The chemical problem at this site, on a Toprim domain-containing protein from Acetobacter, was to satisfy the backbone hydrogen bonds of a strand edge while covering greasy helical surfaces bordered by charges.

The target sequence, possibly a single domain, was: MKFAEGLAKIDVQNQIVFVFDNDAEGLDAHQRLSTLPLSANMRGIMLPELEEFRFFPAEGPEGLHTSNINRRAATIECYLDLNVGGYPPAKVLWTNYKKSLGTYQGALDYKESYSKEFLKQSATTLAQGKYDTRKIESVLDLLIAECKAIALDQWDPASIELKHPF

The starting minibinder, 84 residues long, was: LSDDDYRYLLKLVGNGDDDDVNVLIATLSIAPVDDDKPFDESEANSFTLIFVFGPGRTAKSRLNVYKYLSRLVEMRERRRRARR

Backbone model:
């Protein structure tokens, strides 16, 4: 949370949205952010909760089970197409227990592989609809909706640009 | 967010016990749709997105998160233009 404290000190004028993964680390960080006296131009959100994450393969010491991975293990890679590349059926591996939340943190198995499969796509091949973008689009849609709510704008459809500063 | 502000924040986080700067910063700009004109920043509302990651995420992995979202934005732009 030093980053949020630093932003408050330098009197940043930008509208700021902190974004956290939909896992236990992200939930913990989001809760800690909510205890800070943030200015009105700052807010935090987690990646969207999805129904398909309520019944997701998860493996722990006792073997493979179906679990709700929302708020526990749904990092952004879980929102990619997980039925590509011929990899084993997608599953989460429970990694550590988070005492502050009373639950396990997990991580998607084959995370880098699914990332590589997405990165083979271009905007053109994604537009063709063979790669399943539904879940990752829900992430983008949430970001857009939060920004629109801050701006109180009603533009529909909106033109959007995303830039990395460096 | 200015370049100076960004560099100050990177130093602040890096000096914190934290040579591990585990954030991704991006700017999302939203403007009215105009099919006949390029994106007009003067008409846009701009928002700083700060993705905050756990300690195990590498710099490459953080950049990949940016790539996922930027390609979706480009994909949607291509779909929008193709509908005409």
């Amino acid at each position: 949370m030093k980053f949020a404290e630093g932003l408050a000190k330098i009197d940043v004028q930008n509208q700021i949205v902190f974004v956290f993964d939909n896992d236990a680390e992200g939930l913990d960080a989001h809760q800690r952010l909510s205890t800070l006296p943030l200015s009105a131009n700052m807010r935090g959100i987690m990646l969207p909760e999805l129904e398909e994450f309520r019944f997701f393969p998860a493996e722990g010491p006792e073997g493979l089970h179906t679990s709700n991975i929302n708020r526990r293990a749904a990092t952004i890679e879980c929102y990619l197409d997980l039925n590509v590349g011929g990899y084993p059926p997608a599953k989460v591996l429970w990694t550590n227990y988070k005492k502050s939340l009373g639950t396990y943190q997990g991580a998607l198995d084959y995370k880098e592989s699914y990332s590589k499969e997405f990165l083979k796509q271009s905007a053109t091949t994604l537009a063709q609809g063979k790669y399943d973008t539904r879940k990752i689009e829900s992430v983008l849609d949430l970001l857009i909706a939060e920004c629109k709510a801050i701006a109180l704008d009603q533009w529909d459809p909106a033109s959007i640009e995303l830039k990395h500063p460096f | 967010l200015s370049d100076d502000d960004y560099r100050y924040l990177l130093k602040l986080v890096g000096n914190g016990d934290d040579d591990d700067v585990n954030v991704l910063i991006a700017t999302l700009s939203i403007a009215p749709v105009d099919d006949d004109k390029p994106f007009d920043e003067s008409e846009a509302n701009s928002f700083t997105l700060i993705f905050v990651f756990g300690p195990g995420r590498t710099a490459k992995s953080r950049l990949n998160v940016y790539k996922y979202l930027s390609r979706l934005v480009e994909m949607r732009e291509r779909r929008r233009r193709a509908r005409r």

Every structure and every effect on binding described here came from a model's predictions, with nothing measured.

At the start, the binder's third strand paired with target V17 and V19, and its second with the target's C-terminal tail. Its helix lay against target F118, L119, I136 and L140. Each variant was compared with the parent sequence, the best design up to that point, and mutations always refer to the binder.

With V52→L/Y66→F, computed binding stayed about level. Leucine kept the third strand's backbone pairing with target V19 and touched target F18 as well as F20. In the helix, phenylalanine still covered target L162, K163 and H164, but lacked the hydroxyl that had bonded to the H164 backbone. The starting sequence remained the parent.

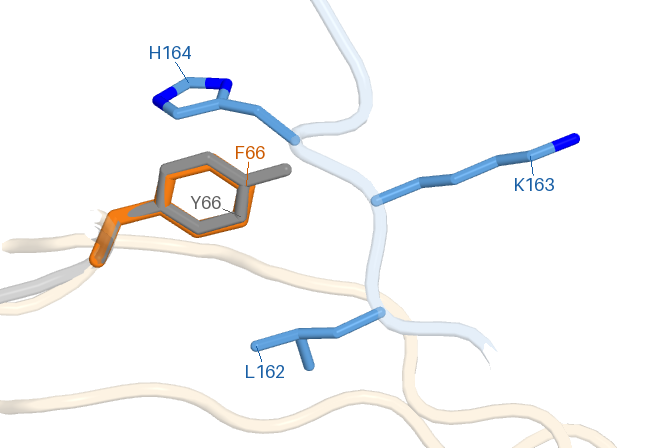
Y66→F beside target L162, K163 and H164, with the old side chain gray, the new one orange and target residues blue. Only one of the repeated predictions is pictured each time, with dashes for its possible hydrogen bonds; a bond that most other predictions lack is treated as absent in the text.

Y66→D left predicted binding essentially unchanged and was not kept. Aspartate gave up the ring's contacts with the target's tail, and the pose shifted, bringing binder L49 and L69 against target L143. Either those hydrophobic contacts compensated or the tyrosine had contributed little.

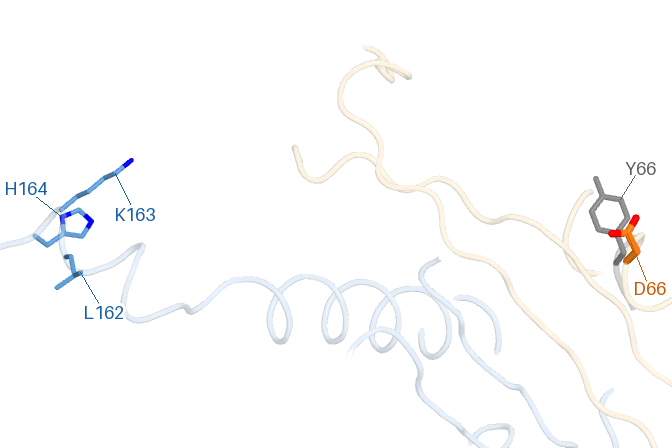
Y66→D with target L162, K163 and H164.

L72→Y/R78→V, both in the helix, brought neither a predicted gain nor a loss. Tyrosine retained leucine's contacts with target E137 and L140, though not T133 and I136. Valine exchanged arginine's hydrogen bond to target T124 for contact with A127, still touching A123. The parent sequence stood.

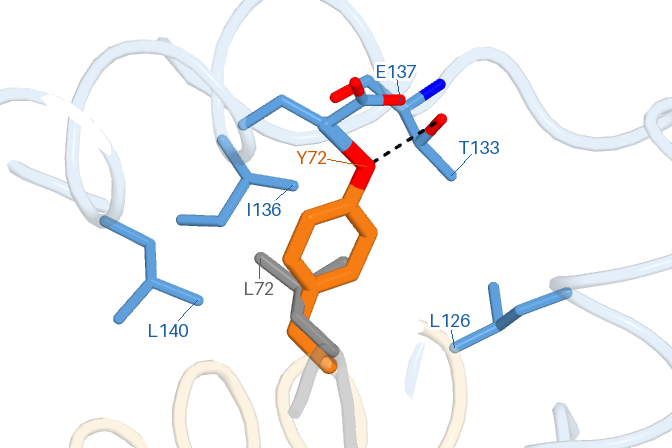
L72→Y among target L126, T133, I136, E137 and L140.

L72→D was a far poorer predicted binder and was discarded. The model could not place this variant with confidence, so its contacts were unknown. Leucine had sat against target I136 and L140, next to E137, and a carboxylate there would probably lose its water while facing another negative charge. Tyrosine, with its largely nonpolar ring, had posed no such problem.

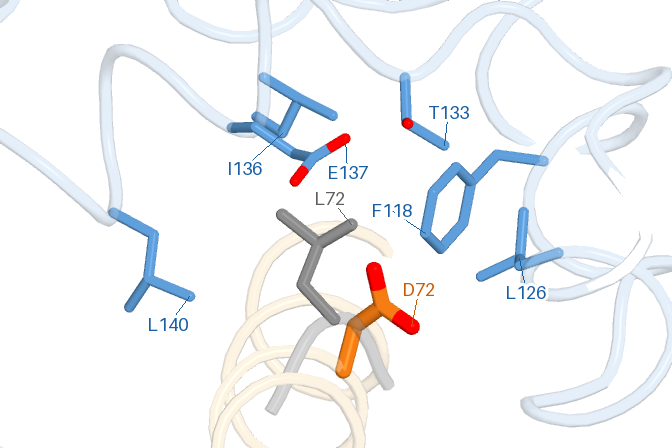
L72→D laid onto the parent's pose, near target F118, I136, E137 and L140.

For P32→L/Y66→K, computed binding went down. Proline, in the second strand, had rested on target W155, and tyrosine on the target's tail; neither replacement held a steady contact, and the pose moved. Since aspartate had been tolerated at 66, losing the ring alone seemed an insufficient explanation. The positive charge, the missing proline or both could have mattered, and neither mutation was kept.

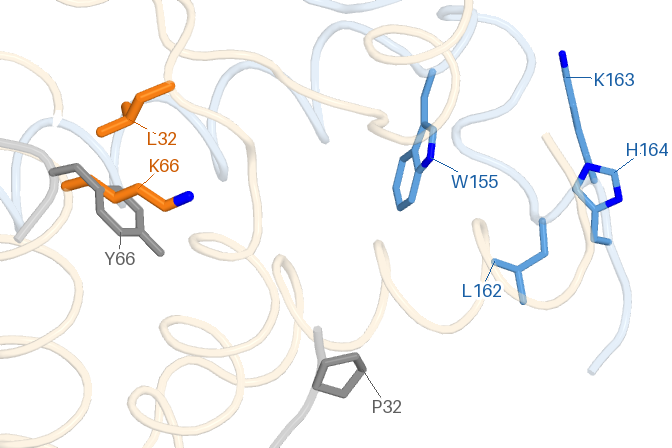
P32→L/Y66→K with target W155, L162, K163 and H164.

V23→A was disfavored by the calculation and dropped. This second-strand valine had only grazed target F3, and alanine made no lasting contact. The pose shifted, and binder D3, Y6 and I25 lost contacts with target P165 and F166. Perhaps the branched side chain had supported the binder's own sheet.

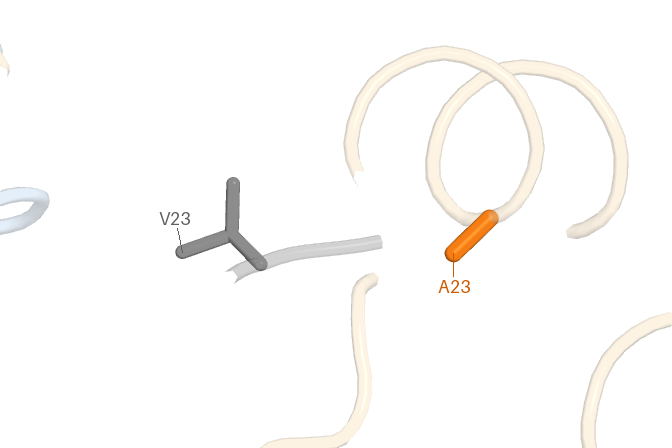
V23→A, with the parent laid onto the new pose and no target residue near enough to draw.

Predicted binding hardly moved with F51→W. In the third strand, the larger ring kept target V19, reached target L47 and I76, and hydrogen-bonded to target D21. Elsewhere, binder Y8 and L28 lost contacts. There was apparently room for an indole but no net reward, so phenylalanine stayed.

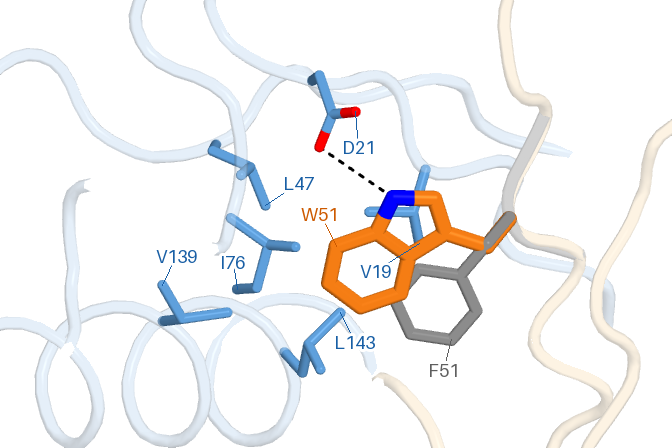
F51→W among target V19, D21, L47 and I76.

R57→Y scored about as well as the parent in predicted binding and was not adopted. This loop arginine had formed salt bridges with target D21 and E77, while lying near the positive K111. Tyrosine lay against E77 and hydrogen-bonded to it. Losing attraction and repulsion together may have roughly balanced out.

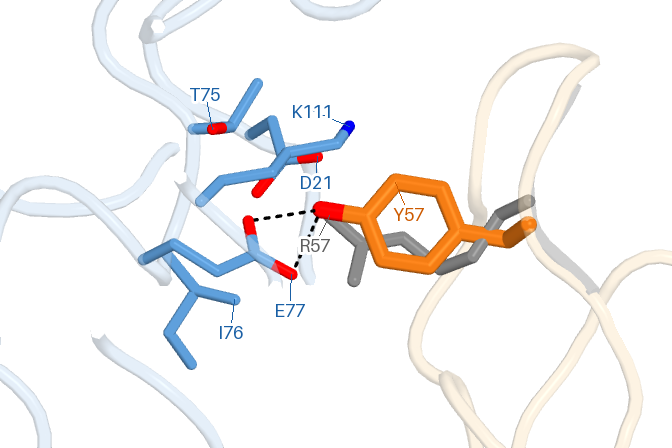
R57→Y near target D21, E77 and K111.

R62→K/V73→L was a better predicted binder and became the parent sequence. Neither arginine nor lysine at 62 steadily touched the target. Leucine at 73 kept valine's contact with target L140 and lost that with I160, while nearby binder R71 gained target S122 and L126. The helix may have settled more comfortably, but the two mutations were never tried separately, so neither could take the credit.

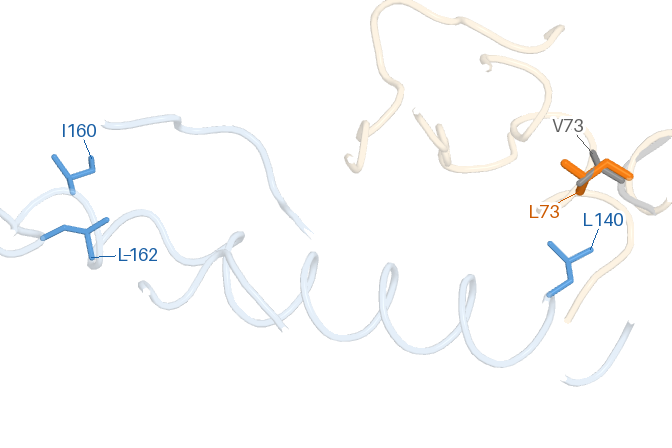
V73→L with target L140, I160 and L162.

With F53→I, predicted binding was much weaker, and the mutation was rejected. Phenylalanine, in the loop after the third strand, had merely brushed target D21, and isoleucine made no steady contact. So small a change in contacts did not explain the loss. The ring might have shaped the loop or braced the binder's core.

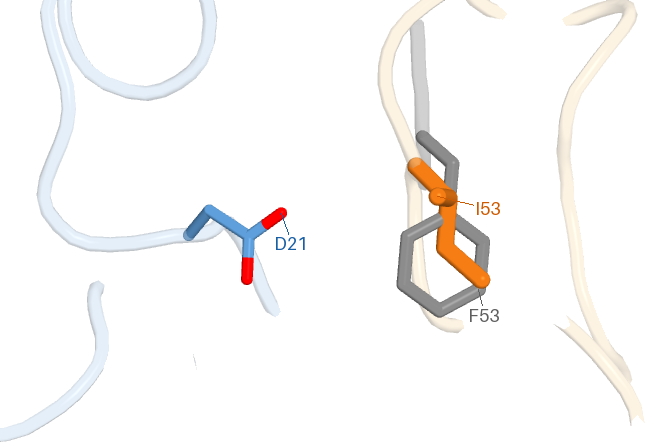
F53→I beside target D21.

The calculation was largely indifferent to R71→Q/R76→Q, both in the helix. Glutamine at 71 kept only target F118, losing S122, L126 and hydrogen bonds to the L119 and Q121 backbones. At 76, salt bridges with target E137 and D141 became neutral hydrogen bonds, and contact with L140 disappeared. The positive charges thus seemed dispensable, although the parent kept both arginines.

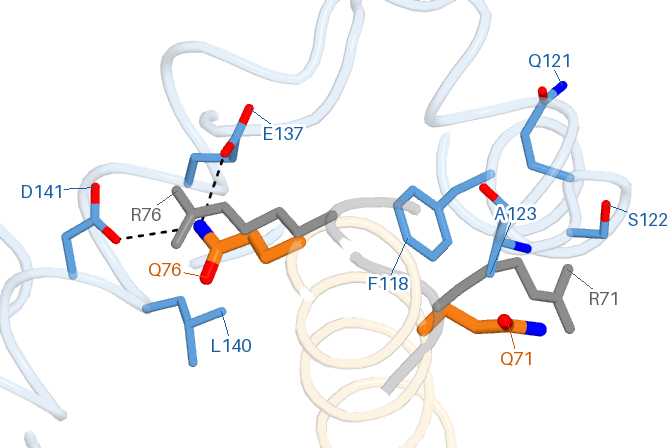
R71→Q/R76→Q with target F118, Q121, S122, E137, L140 and D141.

R78→D made no appreciable difference to computed binding and was set aside. Arginine had touched target A123 and hydrogen-bonded to T124, whereas aspartate scarcely reached either. Together with the earlier valine, this suggested a permissive position at the edge of the interface.

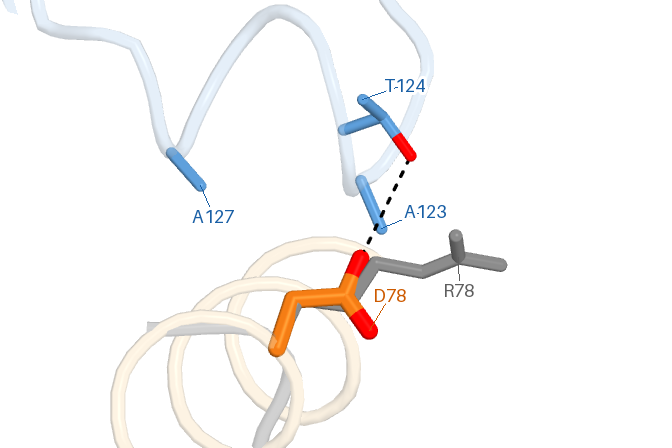
R78→D near target A123, T124 and A127.

S46→T gave a predicted gain and was carried into the parent sequence. Both residues, in the third strand, only skimmed target Q15, but the pose shifted. Binder D3 formed a salt bridge with target K148, binder Y6 met target F166, and binder Y8 met target I144, while binder L28 and F47 each lost a contact. Threonine's branched side chain suits strands, so the benefit may have come indirectly through the sheet.

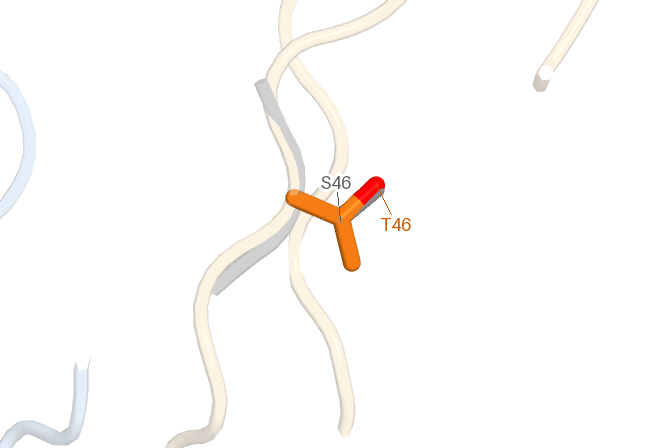
S46→T, with no target residue near enough to draw.

Computed binding fell with N64→Q/L69→I, which was not retained. In the helix, glutamine preserved asparagine's contacts with target S115 and L119 and added a hydrogen bond to E112. Isoleucine touched target L162 in place of L143. The pose moved, and the recently gained contacts of binder D3, Y6 and Y8 vanished. Isoleucine may have fitted the helix less well, though its effect was not isolated.

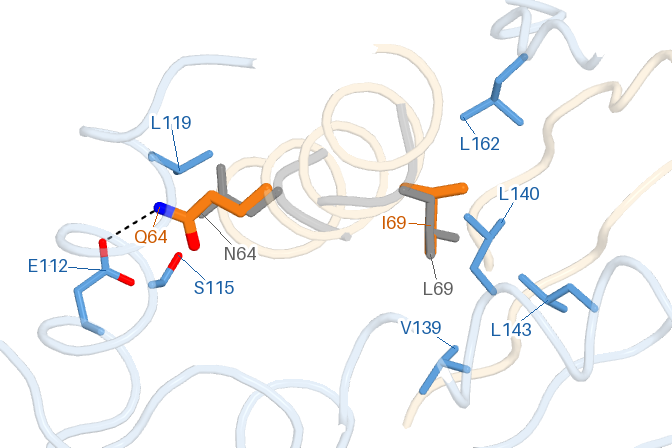
N64→Q/L69→I with target E112, S115, L119, L143 and L162.

Y8→A/K67→R produced a predicted loss, leaving the parent in place. In the first strand, tyrosine had covered target I144 and hydrogen-bonded to K148, and alanine did neither. In the helix, arginine touched target L119 just as lysine had. The pose shifted, breaking the salt bridge from binder D3 to target K148. The missing ring was the likelier cause, but the pairing left that unproven.

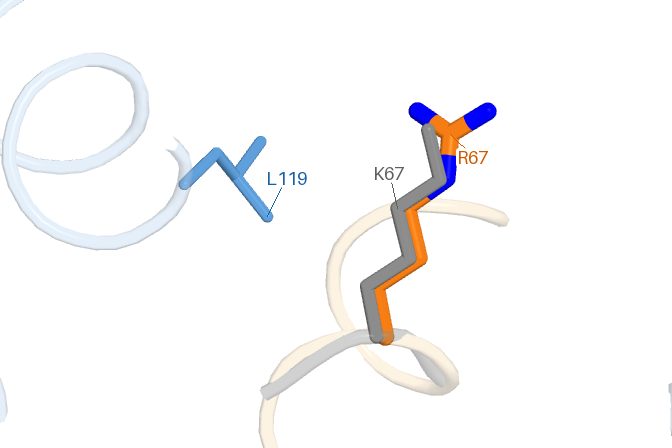
K67→R beside target L119.

The best design overall combined S46→T, R62→K and V73→L. It was a far better predicted binder than the start, with a confidently modelled interface.

Its sequence was: LSDDDYRYLLKLVGNGDDDDVNVLIATLSIAPVDDDKPFDESEANTFTLIFVFGPGRTAKSKLNVYKYLSRLLEMRERRRRARR

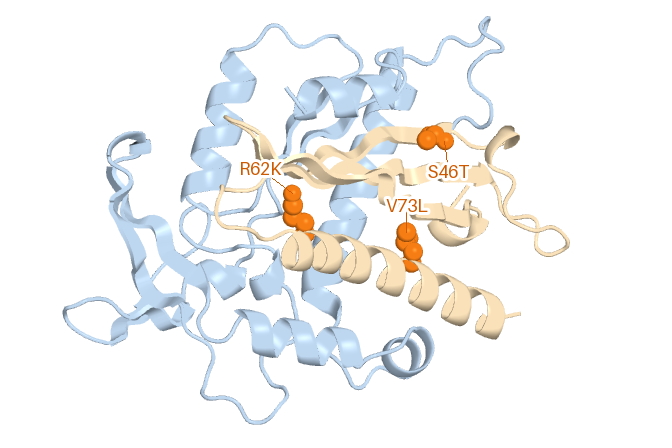
The final complex, with the target pale blue, the binder pale orange and side chains changed from the start as orange spheres.

Taken together, the predictions favored a binder that paired a strand with the target and laid a nonpolar helix face beside it. Binder T48, I50 and V52 supplied backbone bonds to target Q15, V17 and V19, with hydrophobic side chains at 47 and 49 to 52. Binder Y68 covered target I76, L80 and F118, while L69, L72 and L73 covered target I136, L140 and L143. Binder Y8 bridged target I144 and K148 in the final pose. Several of these positions were never varied, so their importance rested on contacts alone.

The calculation favored a bulky, mostly nonpolar residue at 72, threonine at 46, and K62 with L73 as a pair. It tolerated neutral polar replacements at binder 57, 71 and 76, and even aspartate at 66 and 78. The clearest things to avoid were aspartate at 72, isoleucine in place of F53 and alanine in place of V23. Those last two positions had hardly touched the target when mutated, suggesting that residues holding the binder in shape deserved as much care as those at the interface.